The target is a ClpS core domain-containing adaptor protein from a marine metagenome.

Target sequence: MEIVIETPQIQDPKRHVKVRPKIKKPNLFAVILVNDNFTTMEFVIYILKTIFEKSDEEAMAIMLNVHQKGKGTAGVYPFQIAEQKAYETKMAAQANEYPLQVELDEIDT

Starting nanobody, numbered sequentially along the chain: QVQLQESGGGLVQTGGSLRLSCKASGRPLIFFSMAWSRQAPGKQREFVASIWSPLGETYYSGSVKGRFTVSRDNAKETVYLQMNDLKPEDSAVYYCAASGAIGGGDDPEDYSYWGRGTQVTVSS

Modelled complex:
């Protein structure tokens, strides 16, 4: 069940309207790791445990999805956090010369 | 960094069984996918079976599916190939291979570490 808290809309711009704030629930984004034949399992586990704060068991399950389905969700976050974690992942991969690709997918509300 | 040692090959009659072992050293097996490939004289090396780390997902070539079983024992750092209902066309040198990459699987060129091989000969 999704709860939508809407941001107040201006309904009469010439009046000061007192409304309870309606805060729209922010859309969430999945950070997706994409399979390749060069990035190592050890590196992916390291990234998942450090950047995405996954347990050993969670990291292994995500890697299975990456291997088996071509992609795996590393985590789901509000946009700014998802974008930052994707950036950190890309930087860490580049520093280690791995071609790991990272995608952001919006989760429907 | 990963060293692989196969054992268990030998001479067996058609319809017989054999279990190959591949002992790994240097790095923990849980960080590697493991595969068996084979090569008969005058033929290209062909994929036989693989087991993906860490959850043990298995894959088989069509020629061995239903007859061969790959498994792993991480505590012993060993991967096995149980070969049942052996046929003369299964005669080959069998190689163990390992890959640390998250991808790849059924192509021998996906694997970076290889053992020396063990001969399997199936007689009529």
């Amino acid at each position: 069940m999704e709860i939508v808290i809407e941001t107040p809309q201006i309904q009469d711009p010439k009046r000061h309207v007192k409304v309870r704030p309606k805060i729209k629930k922010p859309n969430l984004f999945a950070v997706i790791l994409v399979n390749d034949n060069f990035t190592t399992m050890e590196f992916v586990i390291y990234i998942l445990k450090t950047i995405f704060e996954k347990s050993d068991e969670e990291a292994m399950a995500i890697m299975l999805n990456v291997h088996q389905k071509g992609k795996g969700t590393a985590g789901v976050y509000p946009f700014q956090i998802a974008e930052q974690k994707a950036y950190e992942t890309k930087m860490a991969a580049q520093a280690n010369e791995y071609p790991l690709q990272v995608e952001l997918d919006e989760i429907d509300t | 960094q990963v060293q692989l040692q196969e054992s268990g090959g030998g001479l067996v009659q058609t319809g017989g069984s054999l279990r190959l072992s591949c002992k790994a050293s240097g790095r923990p097996l849980i960080f590697f996918s493991m595969a068996w490939s084979r090569q008969a004289p005058g033929k290209q090396r062909e994929f036989v079976a693989s087991i993906w780390s860490p959850l043990g997902e298995t894959y088989y070539s069509g020629s061995v599916k239903g007859r061969f079983t790959v498994s792993r024992d991480n505590a012993k750092e060993t991967v096995y190939l149980q070969m049942n209902d052996l046929k003369p066309e299964d005669s080959a040198v069998y190689y163990c291979a390992a890959s640390g990459a998250i991808g790849g699987g059924d192509d021998p060129e996906d694997y970076s570490y290889w053992g020396r091989g063990t001969q399997v000969t199936v007689s009529s």

All structures and effects described here are model predictions, and none has been checked by experiment.

The first candidate carries F31→P/G100→S in the nanobody, and predicted affinity falls sharply. In the starting design, which serves as the template, F31 of CDR1 rests against target E42 and I45, while G100 of CDR3 forms a backbone hydrogen bond with target M41. The candidate has no reliable modelled pose. Losing an aromatic ring or crowding the glycine site could be responsible, but the two effects cannot be separated.

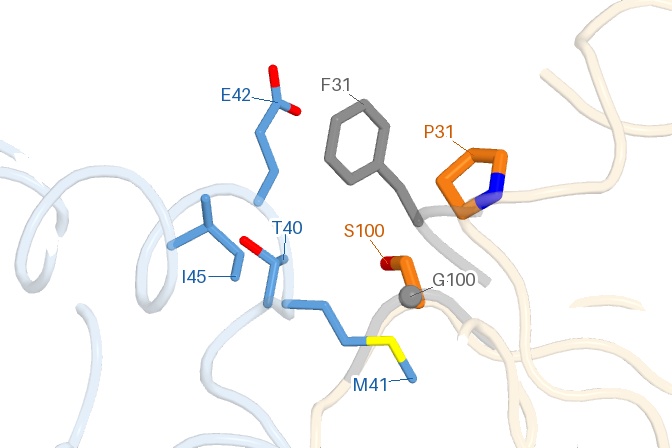
F31→P/G100→S near target T40, M41, E42 and I45, with old side chains in gray, new ones in orange and target residues in blue. The close-ups each come from a single predicted structure, whose polar contacts are dashed; the text follows the consensus of the predictions, so the two can differ.

With F31→R alone, the modelled interaction gets weaker. Arginine only grazes target M41, E42 and I45, and the nanobody's G103 loses its hydrogen bond to target N35. Although a positive charge might seem suited to E42, no salt bridge forms from this position. A flexible, charged chain probably covers this helical surface less well than a flat ring.

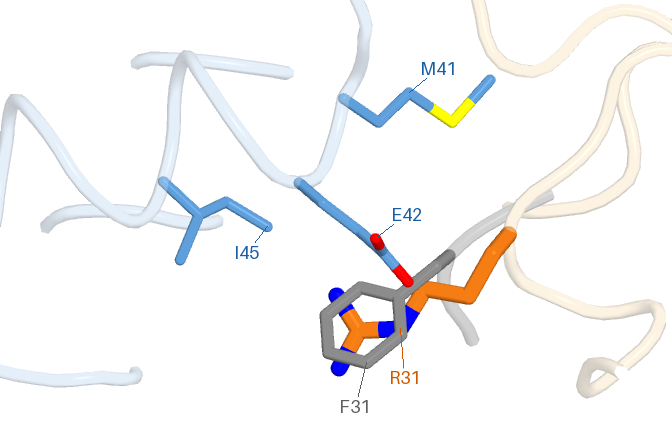
F31→R beside target M41, E42 and I45.

P54→L, in CDR2, decreases predicted affinity. The proline makes only glancing contact with target M63, and the leucine variant cannot be placed with confidence. Proline restricts the backbone, so its value may lie in shaping the loop that presents the nanobody's W52 and L55 to the target.

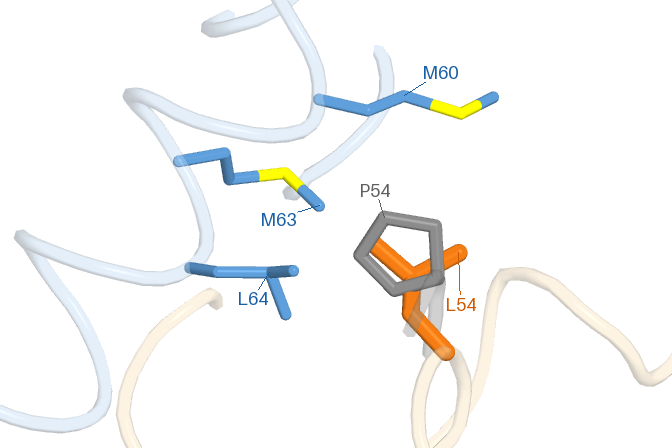
P54→L near target M60, M63 and L64.

When CDR3 receives I102→Y, the modelled interface deteriorates badly. Isoleucine nestles among target N35, M41, V44, M63 and V66, with its backbone hydrogen-bonded to T39 and H67. No dependable pose emerges with tyrosine. This largely hydrophobic pocket seems to fit a compact aliphatic group better than a long ring with a polar tip.

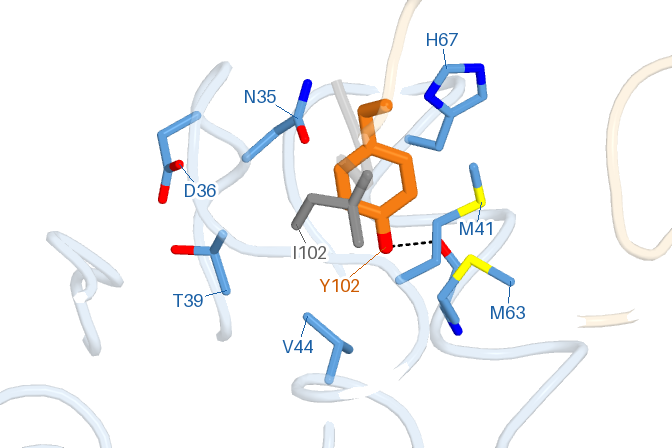
I102→Y among target N35, D36, T39, M41, V44, M63 and H67.

At the next position, G103→I lowers predicted affinity steeply. The glycine backbone hydrogen-bonds to target N35 and to the backbone of D36, whereas the variant's binding mode is uncertain. A branched side chain may lack room here or prevent the backbone from turning toward this target loop.

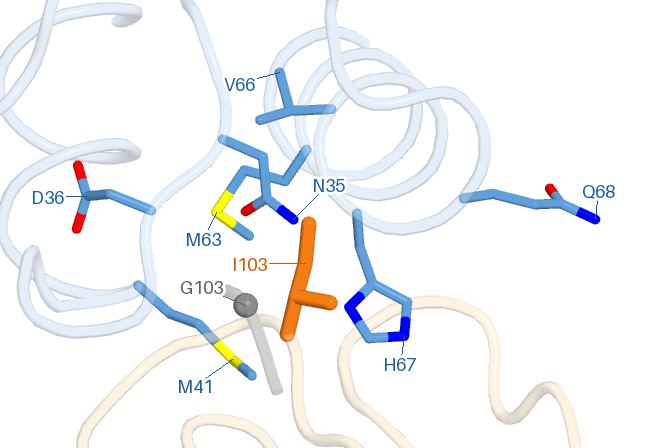
G103→I laid onto the template's pose, near target N35, D36, M41, M63, V66, H67 and Q68.

F31→Y raises predicted affinity. Tyrosine keeps the contact that phenylalanine made with target E42, though it no longer lies against I45. The contacts alone do not explain the gain, but a ring bearing a hydroxyl may suit a surface that is partly charged and partly hydrophobic. This candidate becomes the template.

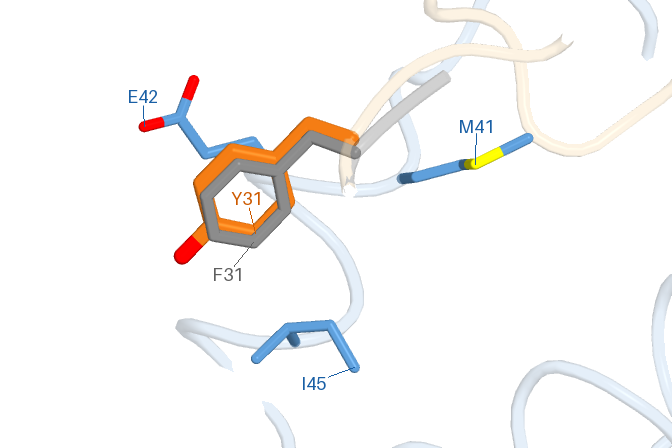
F31→Y beside target M41, E42 and I45.

With D110→N in CDR3, the modelled interaction gets stronger. Aspartate brushes target N37, and asparagine brushes both N37 and F38, while the nanobody's G103 gives up its hydrogen bond to target N35. These small shifts offer no clear cause. Removing a negative charge near an acidic target may help. N110 joins Y31 in the template.

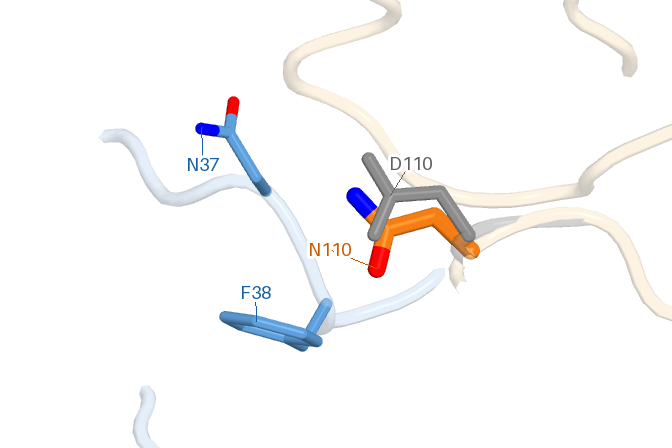
D110→N near target N37 and F38, with the previous nanobody laid onto the new pose.

Predicted affinity decreases with G100→L. The backbone hydrogen bond to target M41 survives, but the leucine side chain finds no packing partner. Further along CDR3, G104 gains a hydrogen bond to target N37 and I102 loses contact with target V66. The added bulk apparently shifts the loop, at a cost that the new bond does not repay.

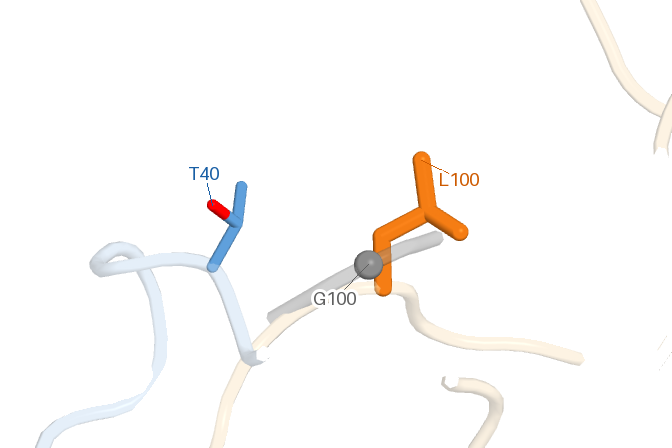
G100→L beside target T40.

The CDR3 mutation P108→E weakens the modelled interaction. Neither proline nor glutamate touches the target consistently, yet the nanobody's I102 again loses its contact with target V66. Any effect is presumably indirect, perhaps through the loop's shape or charge.

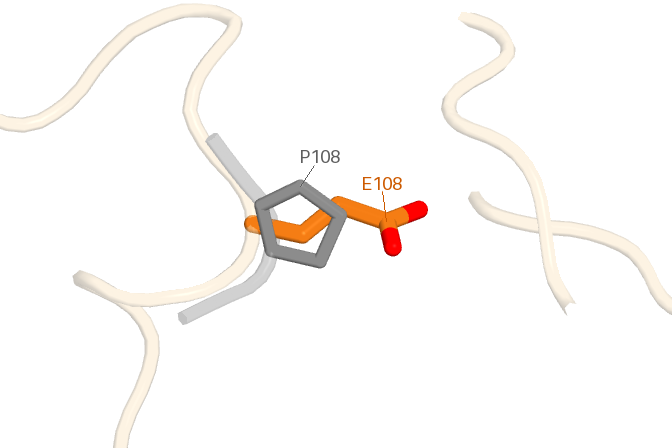
P108→E with the previous nanobody laid onto the new pose and no target residue close enough to draw.

A101→V, also in CDR3, brings a large fall in predicted affinity. Like alanine, valine sits against target N37 and F38, but the surrounding contacts rearrange. The nanobody's I102 gains target D36 and T39, and its P54 gains M60, while its Y31 loses M60 and its W52 loses M41 and M63. Two extra methyl groups seem enough to change how the whole nanobody is seated.

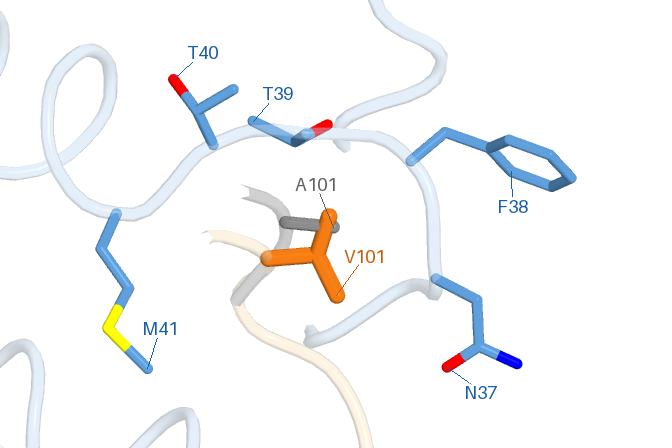
A101→V beside target N37, F38, T39, T40 and M41.

In the candidate R27→S/G103→D, the modelled interface deteriorates severely. In the template, R27 of CDR1 forms a salt bridge with target E42, and G103 bonds to the backbone of target D36. The candidate yields no trustworthy pose. Serine cannot form the salt bridge, and aspartate would bring a negative charge close to D36, so either mutation or both could be at fault.

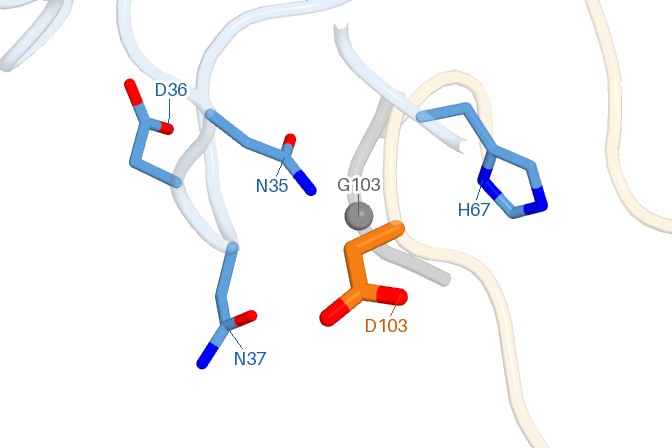
G103→D near target N35, D36, N37 and H67.

Predicted affinity also drops steeply with I102→P. Isoleucine packs against target M41, V44, M63 and V66 and makes backbone hydrogen bonds to T39 and H67, whereas the proline variant has no well-defined pose. Proline is shorter and lacks a backbone NH, so it probably compromises both packing and hydrogen bonding. Together with the tyrosine result, this suggests that the pocket is selective for shape.

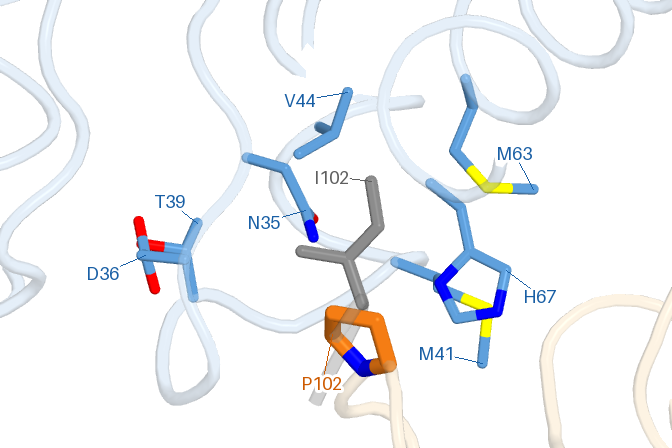
I102→P among target N35, D36, T39, M41, V44, M63 and H67.

S33→T/G56→D increases predicted affinity. At position 33 in CDR1, threonine touches target M41 as lightly as serine does, and at position 56 in CDR2 neither residue makes lasting contact. The new packing appears nearby, between the nanobody's P54 and target M63. The pair may settle the loops into a better fit, although neither mutation can be credited individually. Both enter the template.

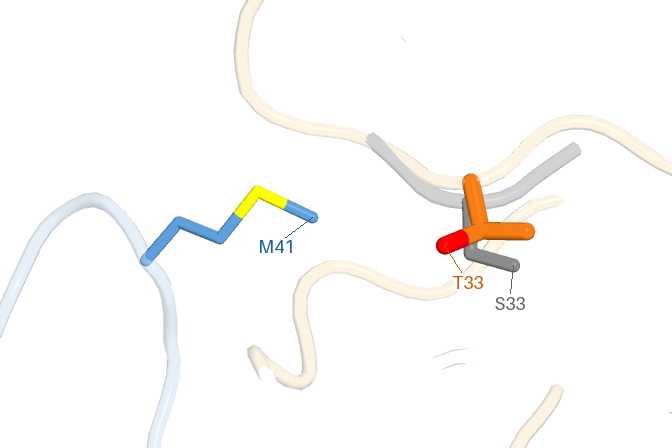
S33→T beside target M41.

On this updated template, P108→E leaves predicted affinity essentially unchanged. Position 108 still makes no steady contact, and the nanobody's W52 loses its hydrogen bond to target H67. The earlier penalty therefore seems to depend on the surrounding sequence. With no gain on either template, the proline stays.

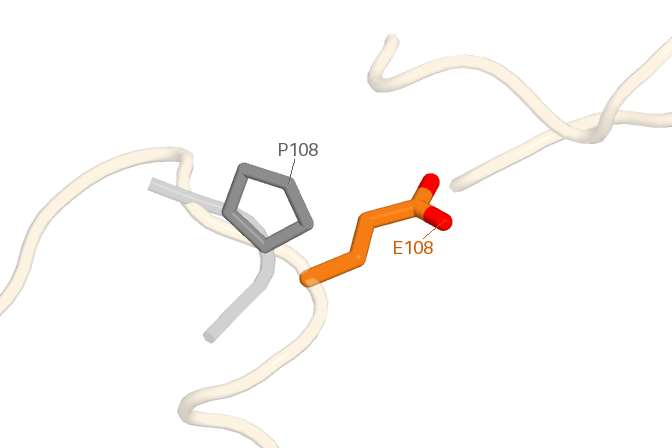
P108→E, with no target residue close enough to draw.

G103→F makes the modelled interaction much weaker. The backbone hydrogen bond to target D36 disappears, and the ring merely skims target N35, D36, N37 and H67. The nanobody's I102 trades target M63 for N35, and its L55 loses Q68. New contacts from nanobody P54 to target M60 and from nanobody E57 to target Q68 do not compensate. The ring appears to displace the loop without finding a pocket of its own.

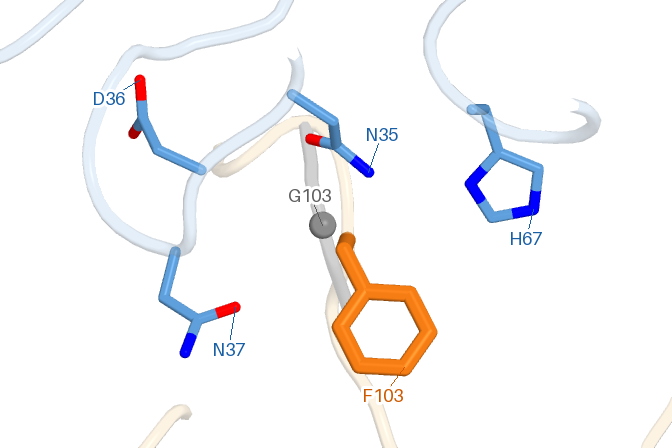
G103→F near target N35, D36, N37 and H67.

With Y31→L/F32→Y in CDR1, predicted affinity falls markedly. Y31 by now packs against target M41, E42 and M60, whereas leucine only just reaches M41 and E42. Position 32 grazes target M41 with either ring. The nanobody's P54 moves from target M63 to L64, and its I102 gains N35 but loses packing with V66 and H67. Losing the ring at 31 is a plausible cause, though the mutation at 32 may contribute.

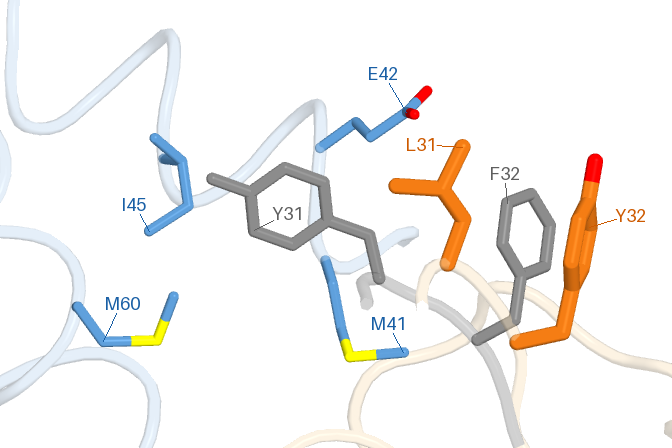
Y31→L/F32→Y near target M41, E42, I45 and M60.

G103→S decreases predicted affinity, though less than the bulkier replacements do. Where glycine bonds to the backbone of target D36, serine hydrogen-bonds both to that backbone and to target N35. However, the neighboring I102 again exchanges target M63 for N35. Even a small side chain seems to disturb the anchoring isoleucine, which may outweigh an extra polar contact.

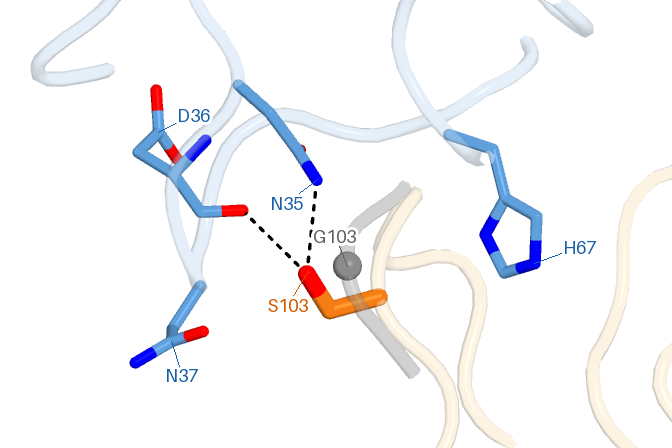
G103→S near target N35, D36, N37 and H67.

A101→L causes the modelled interface to deteriorate greatly. Leucine retains alanine's packing against target N37 and F38, and the nanobody's I102 gains target T39. Elsewhere, nanobody Y31 loses target M41, nanobody L55 loses target Q68, and nanobody E57 loses its hydrogen bond to target H67. As with valine, extra bulk at this spot seems to pull CDR1 and CDR2 out of position.

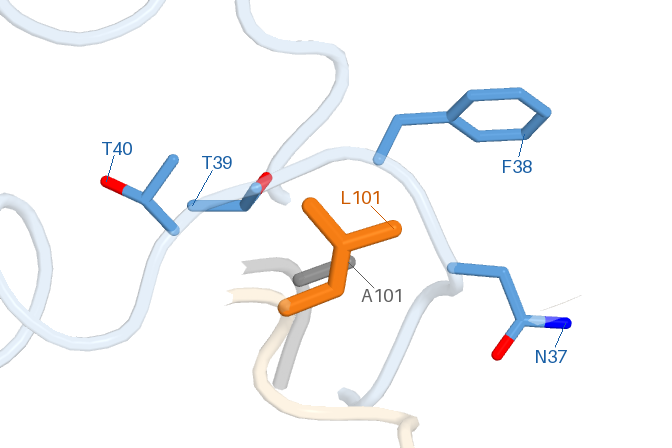
A101→L beside target N37, F38, T39 and T40.

The best design overall carries F31→Y/S33→T/G56→D/D110→N. Its predicted affinity is far higher than that of the starting nanobody, and its interface is modelled with confidence.

Final sequence: QVQLQESGGGLVQTGGSLRLSCKASGRPLIYFTMAWSRQAPGKQREFVASIWSPLDETYYSGSVKGRFTVSRDNAKETVYLQMNDLKPEDSAVYYCAASGAIGGGDDPENYSYWGRGTQVTVSS

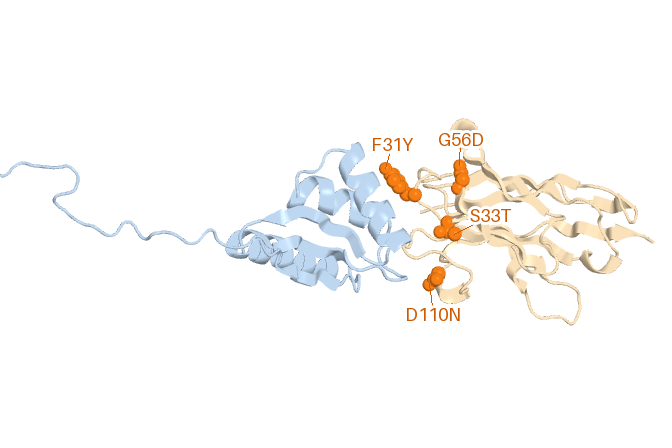
The final complex, with the target in pale blue, the nanobody in pale orange and the side chains that differ from the start as orange spheres.

Against this target, the predictions favor a compact CDR3 segment built around I102, whose aliphatic side chain sits among target M41, V44, M63, V66 and H67. Its neighbors are best kept small. G100, I102 and G103 make backbone hydrogen bonds to target M41, T39 and D36, respectively, and A101 lies against target N37 and F38. The predictions disfavor larger residues at 100, 101 and 103, even when they add contacts, as well as tyrosine or proline at 102.

Around this anchor, the models favor an aromatic residue at nanobody position 31, preferably tyrosine, covering target M41, E42 and M60. The nanobody's R27 supplies a salt bridge to E42, although it is never mutated alone. In CDR2, W52, P54 and L55 provide hydrophobic packing across target M41, M63, L64, H67 and Q68, while W52 and E57 hydrogen-bond to H67. Arginine at 31 and leucine at 54 are best avoided. The remaining predicted gains come from modest changes at the margins, namely a neutral amide at 110 and the T33/D56 pair, which leave the central CDR3 residues unchanged.